Designing a nanobody against a ribonuclease P protein

The target is the protein component of ribonuclease P from Desulforamulus reducens, part of the enzyme that trims the 5′ ends of precursor tRNAs. The site spans helices, strands and loops, with hydrophobic and aromatic side chains set among many lysines and arginines.

Target sequence: MKKFVSLKKNSDFRNVYRFGVSAANRYLVLYKFPNKGLGRRFGFSISKKVGKAVCRNRLRRILKELCRFHLDRFSDDCDFVFIVRQTSSDQDFHQMEKHMWHVWGKLNKQEKN

The binder is a nanobody (VHH) of 122 residues, which starts as: EVQLVESGGGVVQPGGSLRLSCAASGFSIIIYDMYWYRQAAGIERELIASIDMDGNTKYVDSVKGRFTISRDNSENTMYLQMNSLRAEDTGLYYCASRNHLLGDGSDTEEYWGQGTLVTVSS

Structure prediction before any mutation:
């Protein structure tokens, strides 16, 4: 079974933001940063401006489930951080899935060039 | 190397206009809240305008209606359009960036520029 690991340390988020590549759409920003052999690790950052804790926890859970179901689509030995924008506050699971694949597609297009 | 570099300062007559730029390098501003501060001689540095990552703006009363903050994430640059300038607007103008999206949000990553001088005199 492929391993799903959450990124938790502030220093790890800082490294991803500083040195990672990123893409954005209206709903999400996605960063990717090679981590030199630590496996796939996922971070989810959601500003308090997006909503109350219940809303933020729901959005985090949706993105975690999407990443866990689709681990094979994410490069091994990379840190991935999703930043959830204010526009995501009323989006359901299927809407967030579409937004995730759209931003993922933008990121991969940038890297192939 | 992470840098914020302000430009566009200069000498201008009362009632005139200037446009300041804050160009970022070594990081993307897209997830950062961005700020303009100013410091007049002998006074503490004061926040005058902010724009968050989603484009929401705030201004102090003394500049509201005269100054406009904006950002262009594709150029990795923030701007301050300053109109109807007054002598009391004279000072050193700094840009700053802050990221509150580290882990649990308890820590803040911030960067500062070196400042650009604005002089409003006749």

Residues are numbered sequentially along each chain, not by an antibody scheme. Every structure here is a computed model, and every binding outcome is a prediction drawn from such models, not a measurement.

At the start, all three binding loops reach the target. In CDR1, Ile31 lies against target Tyr17, Val29, Tyr31 and Ile83. In CDR2, Asp52 and Asp54 pair with target Lys49 and Arg85. In CDR3, Leu101 and Leu102 both rest on target Tyr17. Each design is made from the incumbent, the best design so far, and compared with it.

1. Could I31V boost the binder's affinity for the target? No, it is predicted to weaken binding. Binder Ile31 touches target Tyr17, Val29, Tyr31 and Ile83, whereas valine reaches only the last two. Valine keeps the branched shape but is one carbon smaller, so it probably underfills this hydrophobic patch. A new salt bridge from binder Glu109 to target Arg14 does not make up the difference.

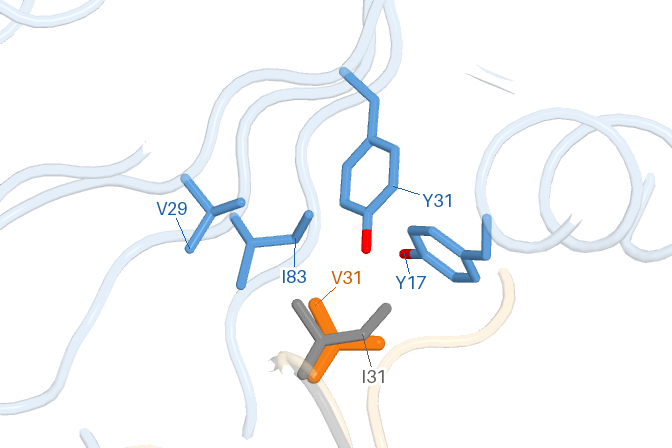
Binder mutation I31V, with the old side chain in gray, the new one in orange, and target Tyr17, Val29, Tyr31 and Ile83 in blue. These views use one predicted model apiece and draw its polar contacts as dashes; the discussion ignores those that don't recur across predictions.

2. What's the likely effect of D54F/L101F? A predicted loss in binding. In CDR2, Phe54 lies against target Arg85 and Gln86 but cannot form the aspartate's salt bridge to that arginine. In CDR3, Phe101 keeps the leucine's contacts and adds target Ile46. Some polar contacts appear elsewhere, while binder Met53, Asn56 and Leu102 lose contacts with target Ile83, Gln86 and Phe13, respectively. The missing charge or the added bulk could be responsible, and this design cannot separate them.

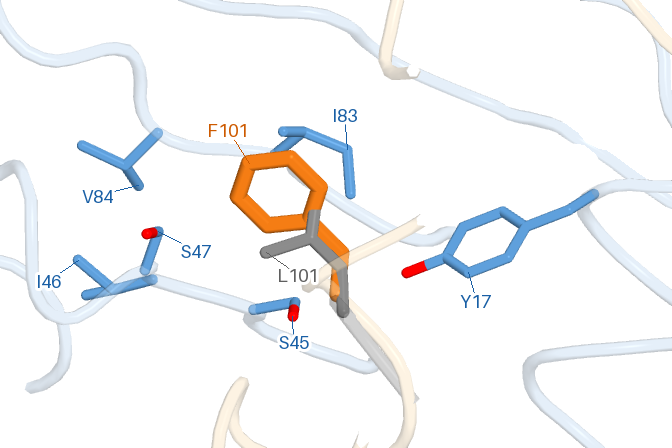
Binder mutation L101F among target Tyr17, Ser45, Ile46, Ser47 and Ile83.

3. Is L102Q positive, negative or null for predicted affinity? Negative, most likely. Leu102 in CDR3 sits against target Asn10, Phe13, Arg14 and Tyr17 along one helix. With glutamine the binder shifts, and the new residue instead meets target Lys48 and forms a backbone hydrogen bond with target Ile46. Binder Asn99 and Leu101 both let go of target Tyr17. A polar amide seems a poor substitute for leucine on this partly aromatic surface.

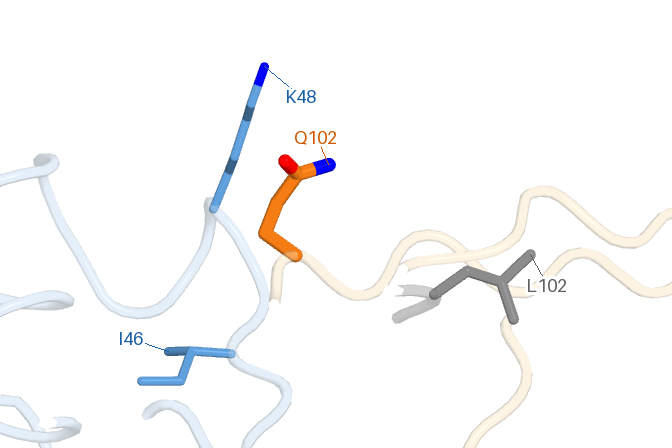
Binder mutation L102Q near target Ile46 and Lys48, with the old binder laid onto the new pose.

4. Is I31M likely to hurt the interaction with the target? Yes, it is expected to hurt it badly. The model no longer places the binder reliably, so there are no new contacts to interpret. Methionine is hydrophobic, but it is longer and more flexible than isoleucine and may fit poorly among target Tyr17, Val29, Tyr31 and Ile83.

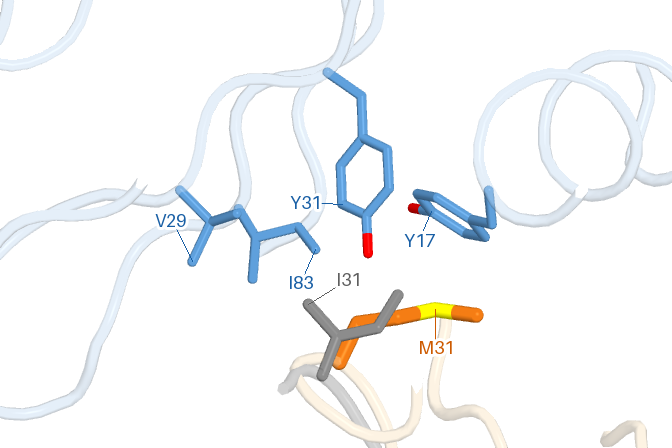
Binder mutation I31M with target Tyr17, Val29, Tyr31 and Ile83.

5. Does N99Q reduce predicted binding to the target? No, predicted binding holds about level. Asn99 in CDR3 rests against target Tyr17, and glutamine does the same. Lengthening the side chain while keeping its amide appears to offer the ring nothing new. The incumbent keeps its asparagine.

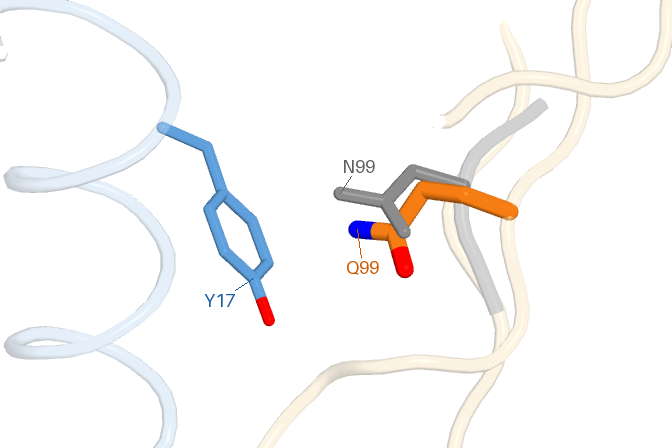
Binder mutation N99Q beside target Tyr17.

6. What does G26E/I31F mean for modeled target engagement? Probably much weaker engagement. In the incumbent's CDR1, Gly26 only grazes target Arg18, while Ile31 occupies the hydrophobic patch. The mutant has no dependable modeled placement. A phenyl ring may be too bulky for the patch, but replacing a flexible glycine could also disturb the loop, so neither mutation takes the blame alone.

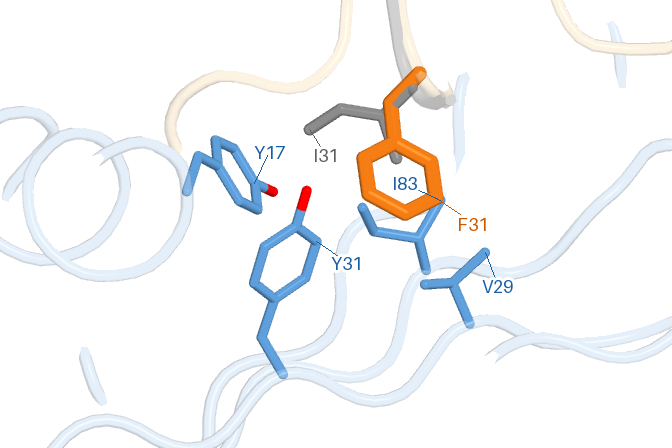
Binder mutation I31F with target Tyr17, Val29, Tyr31 and Ile83.

7. Could I31L strengthen the binder's hold on the target? No, predicted binding falls sharply. Again the model cannot settle where the binder sits. Leucine matches isoleucine in size but branches one carbon farther from the backbone. Together with the valine and methionine results, this suggests that the target patch selects for both the size and the shape of binder Ile31.

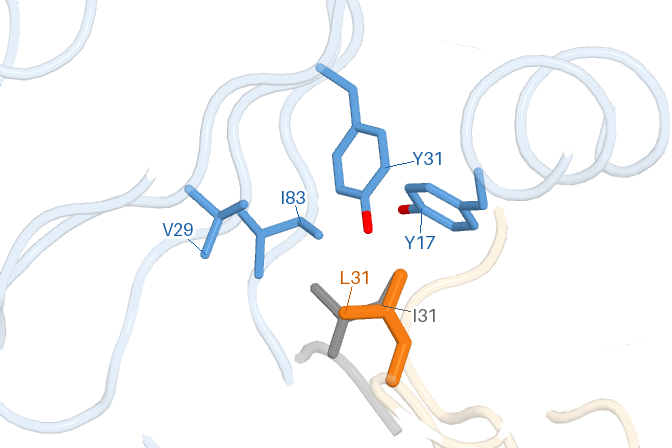
Binder mutation I31L with target Tyr17, Val29, Tyr31 and Ile83.

8. What's the likely effect of S106G? A predicted gain in binding. Ser106 in CDR3 only brushes target Asn10, and glycine makes no lasting contact at all. The gains appear nearby: the backbone of binder Gly103 hydrogen-bonds to target Ser45, and binder Asp107 settles against target Asn10. Glycine allows backbone angles that other residues resist, which may help the loop seat itself. S106G is carried forward in the new incumbent.

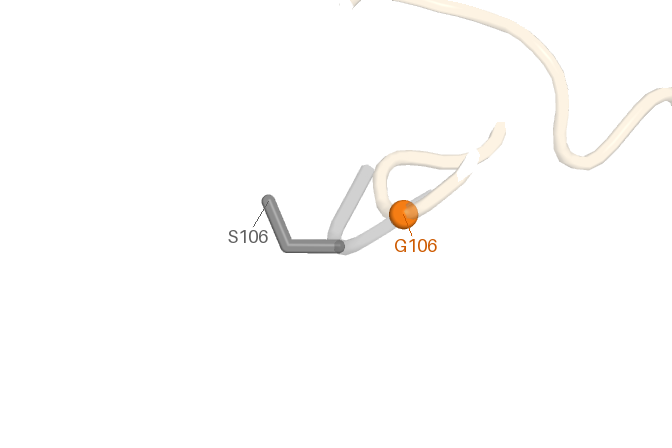
Binder mutation S106G, with the old binder laid onto the new pose and no target residue close enough to draw.

9. Would you rate S28T/M53F as positive, negative or null for computed affinity? Negative, most likely. In CDR1, Thr28 turns a faint contact with target Tyr31 into a hydrogen bond. In CDR2, Phe53 still touches target Ile83 but lacks the backbone hydrogen bond that methionine makes to target Arg85. The rigid ring may displace the backbone, although neither mutation is tested alone.

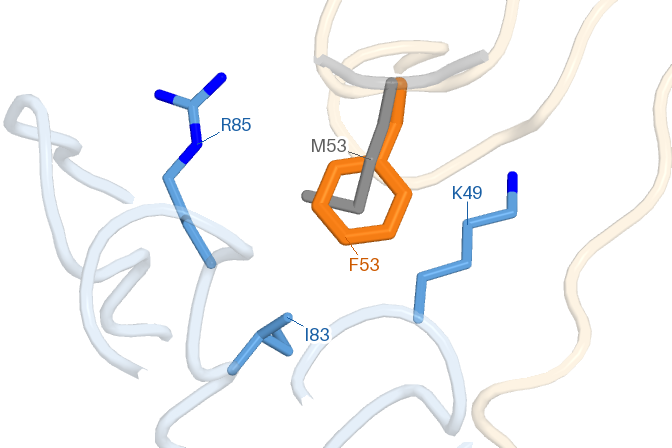
Binder mutation M53F near target Lys49, Ile83 and Arg85.

10. Would you expect D104Y/Y111W to hurt the interaction? Yes, it likely does. In CDR3, Asp104 has a backbone hydrogen bond to target Arg60. Tyrosine instead lies against target Phe13 and Arg60 and hydrogen-bonds to the backbone of target Leu7. Binder position 111 only skims target Arg18 with either ring. The added contacts do not explain the loss, though removing a negative charge from so basic a neighborhood might. The tryptophan could also contribute.

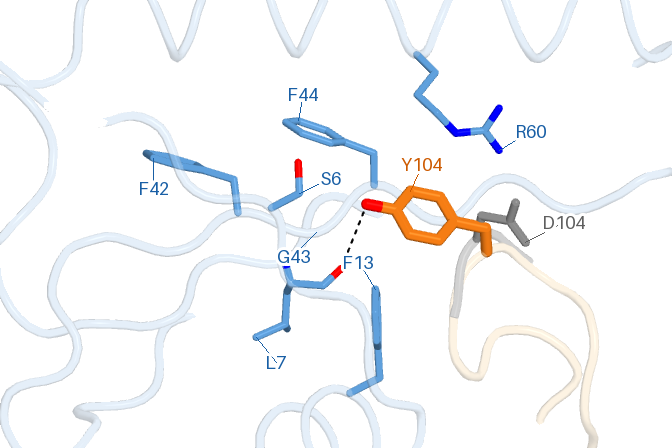
Binder mutation D104Y among target Leu7, Phe13, Phe42, Phe44 and Arg60.

11. Does L102T reduce modeled binding to the target? Yes, the prediction is a drop. Threonine gives up the leucine's contacts with target Asn10, Phe13, Arg14 and Tyr17, and only grazes target Phe44 and Ser45. The binder shifts, and its Leu101 loses backbone hydrogen bonds to target Tyr17 and Ser45. A shorter, more polar side chain apparently cannot hold this part of CDR3 against the helix.

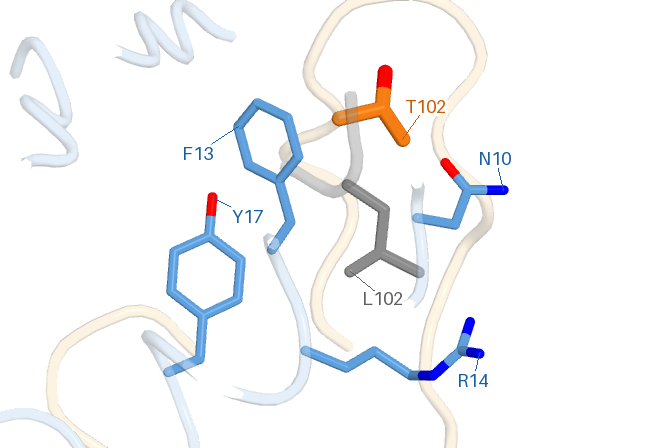
Binder mutation L102T with target Asn10, Phe13, Arg14 and Tyr17.

12. What consequence would you predict for N56H? Probably stronger engagement. Asparagine and histidine at this CDR2 position both hydrogen-bond to target Gln86, and binder Gly103 loses its bond to target Ser45, so the contacts do not account for the gain. The histidine ring may simply present its polar atoms more favorably. The incumbent now carries N56H/S106G.

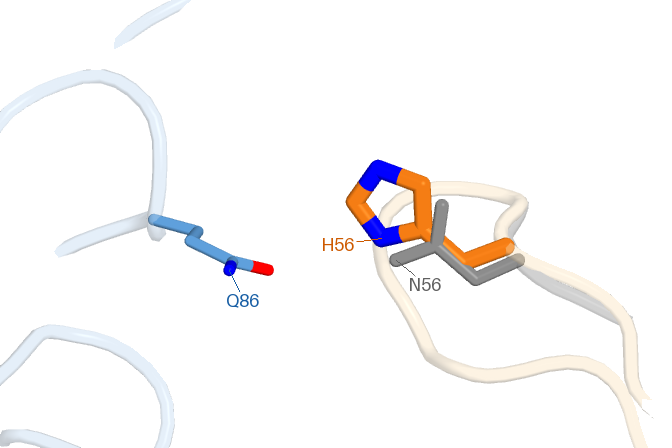
Binder mutation N56H beside target Gln86.

13. Could R98K/L102T boost affinity for the target? No, it is expected to weaken binding greatly. Binder position 98 in CDR3 has no stable target contact as either arginine or lysine. Binder Thr102 leaves the leucine's place on the helix to hydrogen-bond with the backbone of target Ile46 and touch target Lys48. Binder Leu101 loses target Tyr17, and the salt bridge from binder Asp33 to target Lys49 breaks. The lost helix contacts echo design 11, though R98K may contribute too.

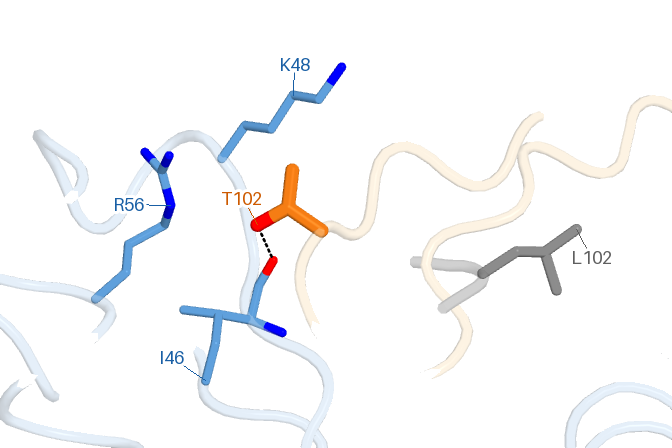
Binder mutation L102T near target Ile46, Lys48 and Arg56, with the old binder laid onto the new pose.

14. What's the likely effect of L102T alone on the present incumbent? A large predicted loss in binding, so threonine can do that much harm without R98K. The binder shifts, and its Thr102 trades the helix for target Ile46, Lys48 and Arg56. New backbone hydrogen bonds form along CDR3, but binder Leu101 loses target Tyr17 and binder His56 loses its bond to target Gln86. The new bonds seem a poor exchange for the arrangement that leucine supports.

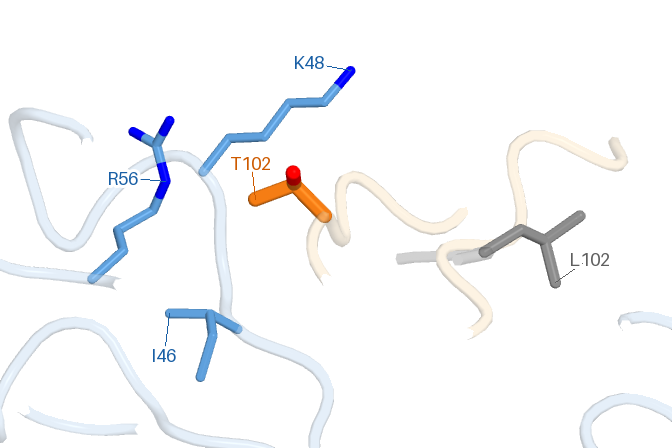
Binder mutation L102T with target Ile46, Lys48 and Arg56, the old binder overlaid on the new pose.

15. Is N99L/H100R positive, negative or null for predicted affinity? Positive, most likely. In CDR3, Leu99 sits against target Tyr17, which the incumbent's asparagine only brushes. Arg100 just reaches target Ser45, whereas histidine has no steady partner. Binder Leu101 moves from target Ser45 and Ser47 toward target Asn10 and Arg14, and binder Gly103 regains its bond to target Ser45. A nonpolar side chain plausibly suits the tyrosine ring better than either amide, but the credit belongs to the pair. Both mutations join the incumbent.

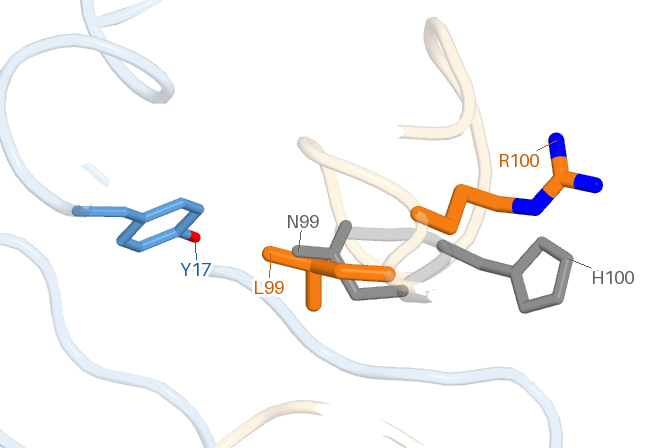
Binder mutations N99L/H100R with target Tyr17.

16. Is H56N/L102G likely to hurt the interaction? Yes, it is predicted to hurt it severely. Binder position 56 keeps its hydrogen bond to target Gln86. Binder Leu102 now rests on target Phe13, and glycine replaces that contact with a backbone hydrogen bond to target Ser45. Binder Leu101, Gly103 and Asp104 lose backbone bonds to target Tyr17, Ser45 and Ile46, respectively. Removing the leucine may loosen CDR3, but either mutation could drive the loss.

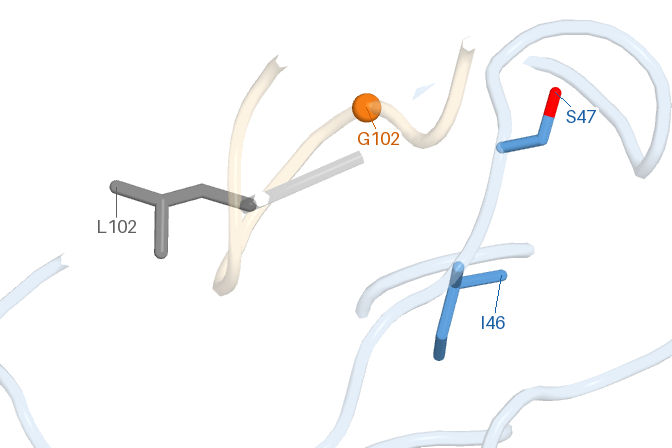
Binder mutation L102G near target Ile46 and Ser47, with the old binder laid onto the new pose.

17. Does H56N by itself reduce computed binding to the target? Yes, the predicted drop is large. Like histidine, asparagine hydrogen-bonds to target Gln86, so the local contact offers no explanation. In CDR3, however, Gly103, Asp104 and Asp107 lose backbone bonds to target Ser45, Ile46 and Asn10, which suggests an indirect effect on how the binder sits. The result agrees with design 12 in favoring histidine, and it means the loss in design 16 cannot be pinned on L102G.

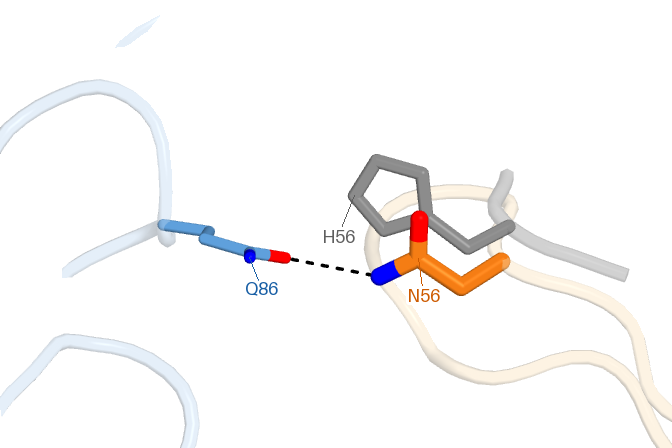
Binder mutation H56N beside target Gln86.

The best design overall is design 15, which carries N56H/N99L/H100R/S106G. It is predicted to bind far better than the starting nanobody, and its interface is modeled with confidence.

Final sequence: EVQLVESGGGVVQPGGSLRLSCAASGFSIIIYDMYWYRQAAGIERELIASIDMDGHTKYVDSVKGRFTISRDNSENTMYLQMNSLRAEDTGLYYCASRLRLLGDGGDTEEYWGQGTLVTVSS

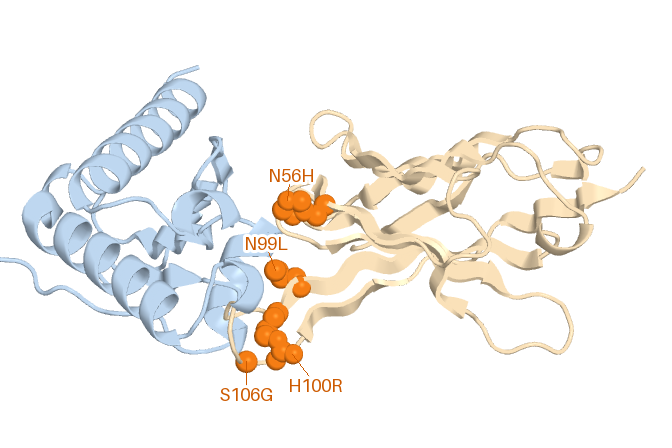
The whole final complex, with the target in pale blue, the binder in pale orange, and the side chains that differ from the start as orange spheres.

Against this target, the predictions favor well-fitted aliphatic side chains at the heart of the interface. Binder position 31 does best with isoleucine against target Tyr17, Val29, Tyr31 and Ile83. Binder position 102 does best with leucine on target Phe13, where it appears to help hold binder Leu101 against target Tyr17. Binder Leu99, favored together with Arg100, adds to the cover on that tyrosine.

Around this core, the favored model meets the target's positive charge with acidic residues. Binder Asp33 and Asp52 pair with target Lys49, and binder Asp54 with target Arg85. Binder Asp104 pairs with target Arg56 and Arg60, while binder Asp107 and Glu109 share target Arg14, the glutamate also reaching target Arg18. The predictions further prefer histidine at binder position 56, facing target Gln86, and glycine at binder position 106, where backbone freedom seems to matter more than contact.

The predictions argue against swapping binder Ile31 even for a close hydrophobic relative, putting a polar residue at binder position 102, or returning binder position 56 to asparagine. Replacing binder Met53, Asp54 or Asp104 with an aromatic residue also looks unfavorable, though that evidence comes only from paired mutations. Added contacts alone are a poor guide here, especially when they draw CDR3 away from target Phe13 and Tyr17.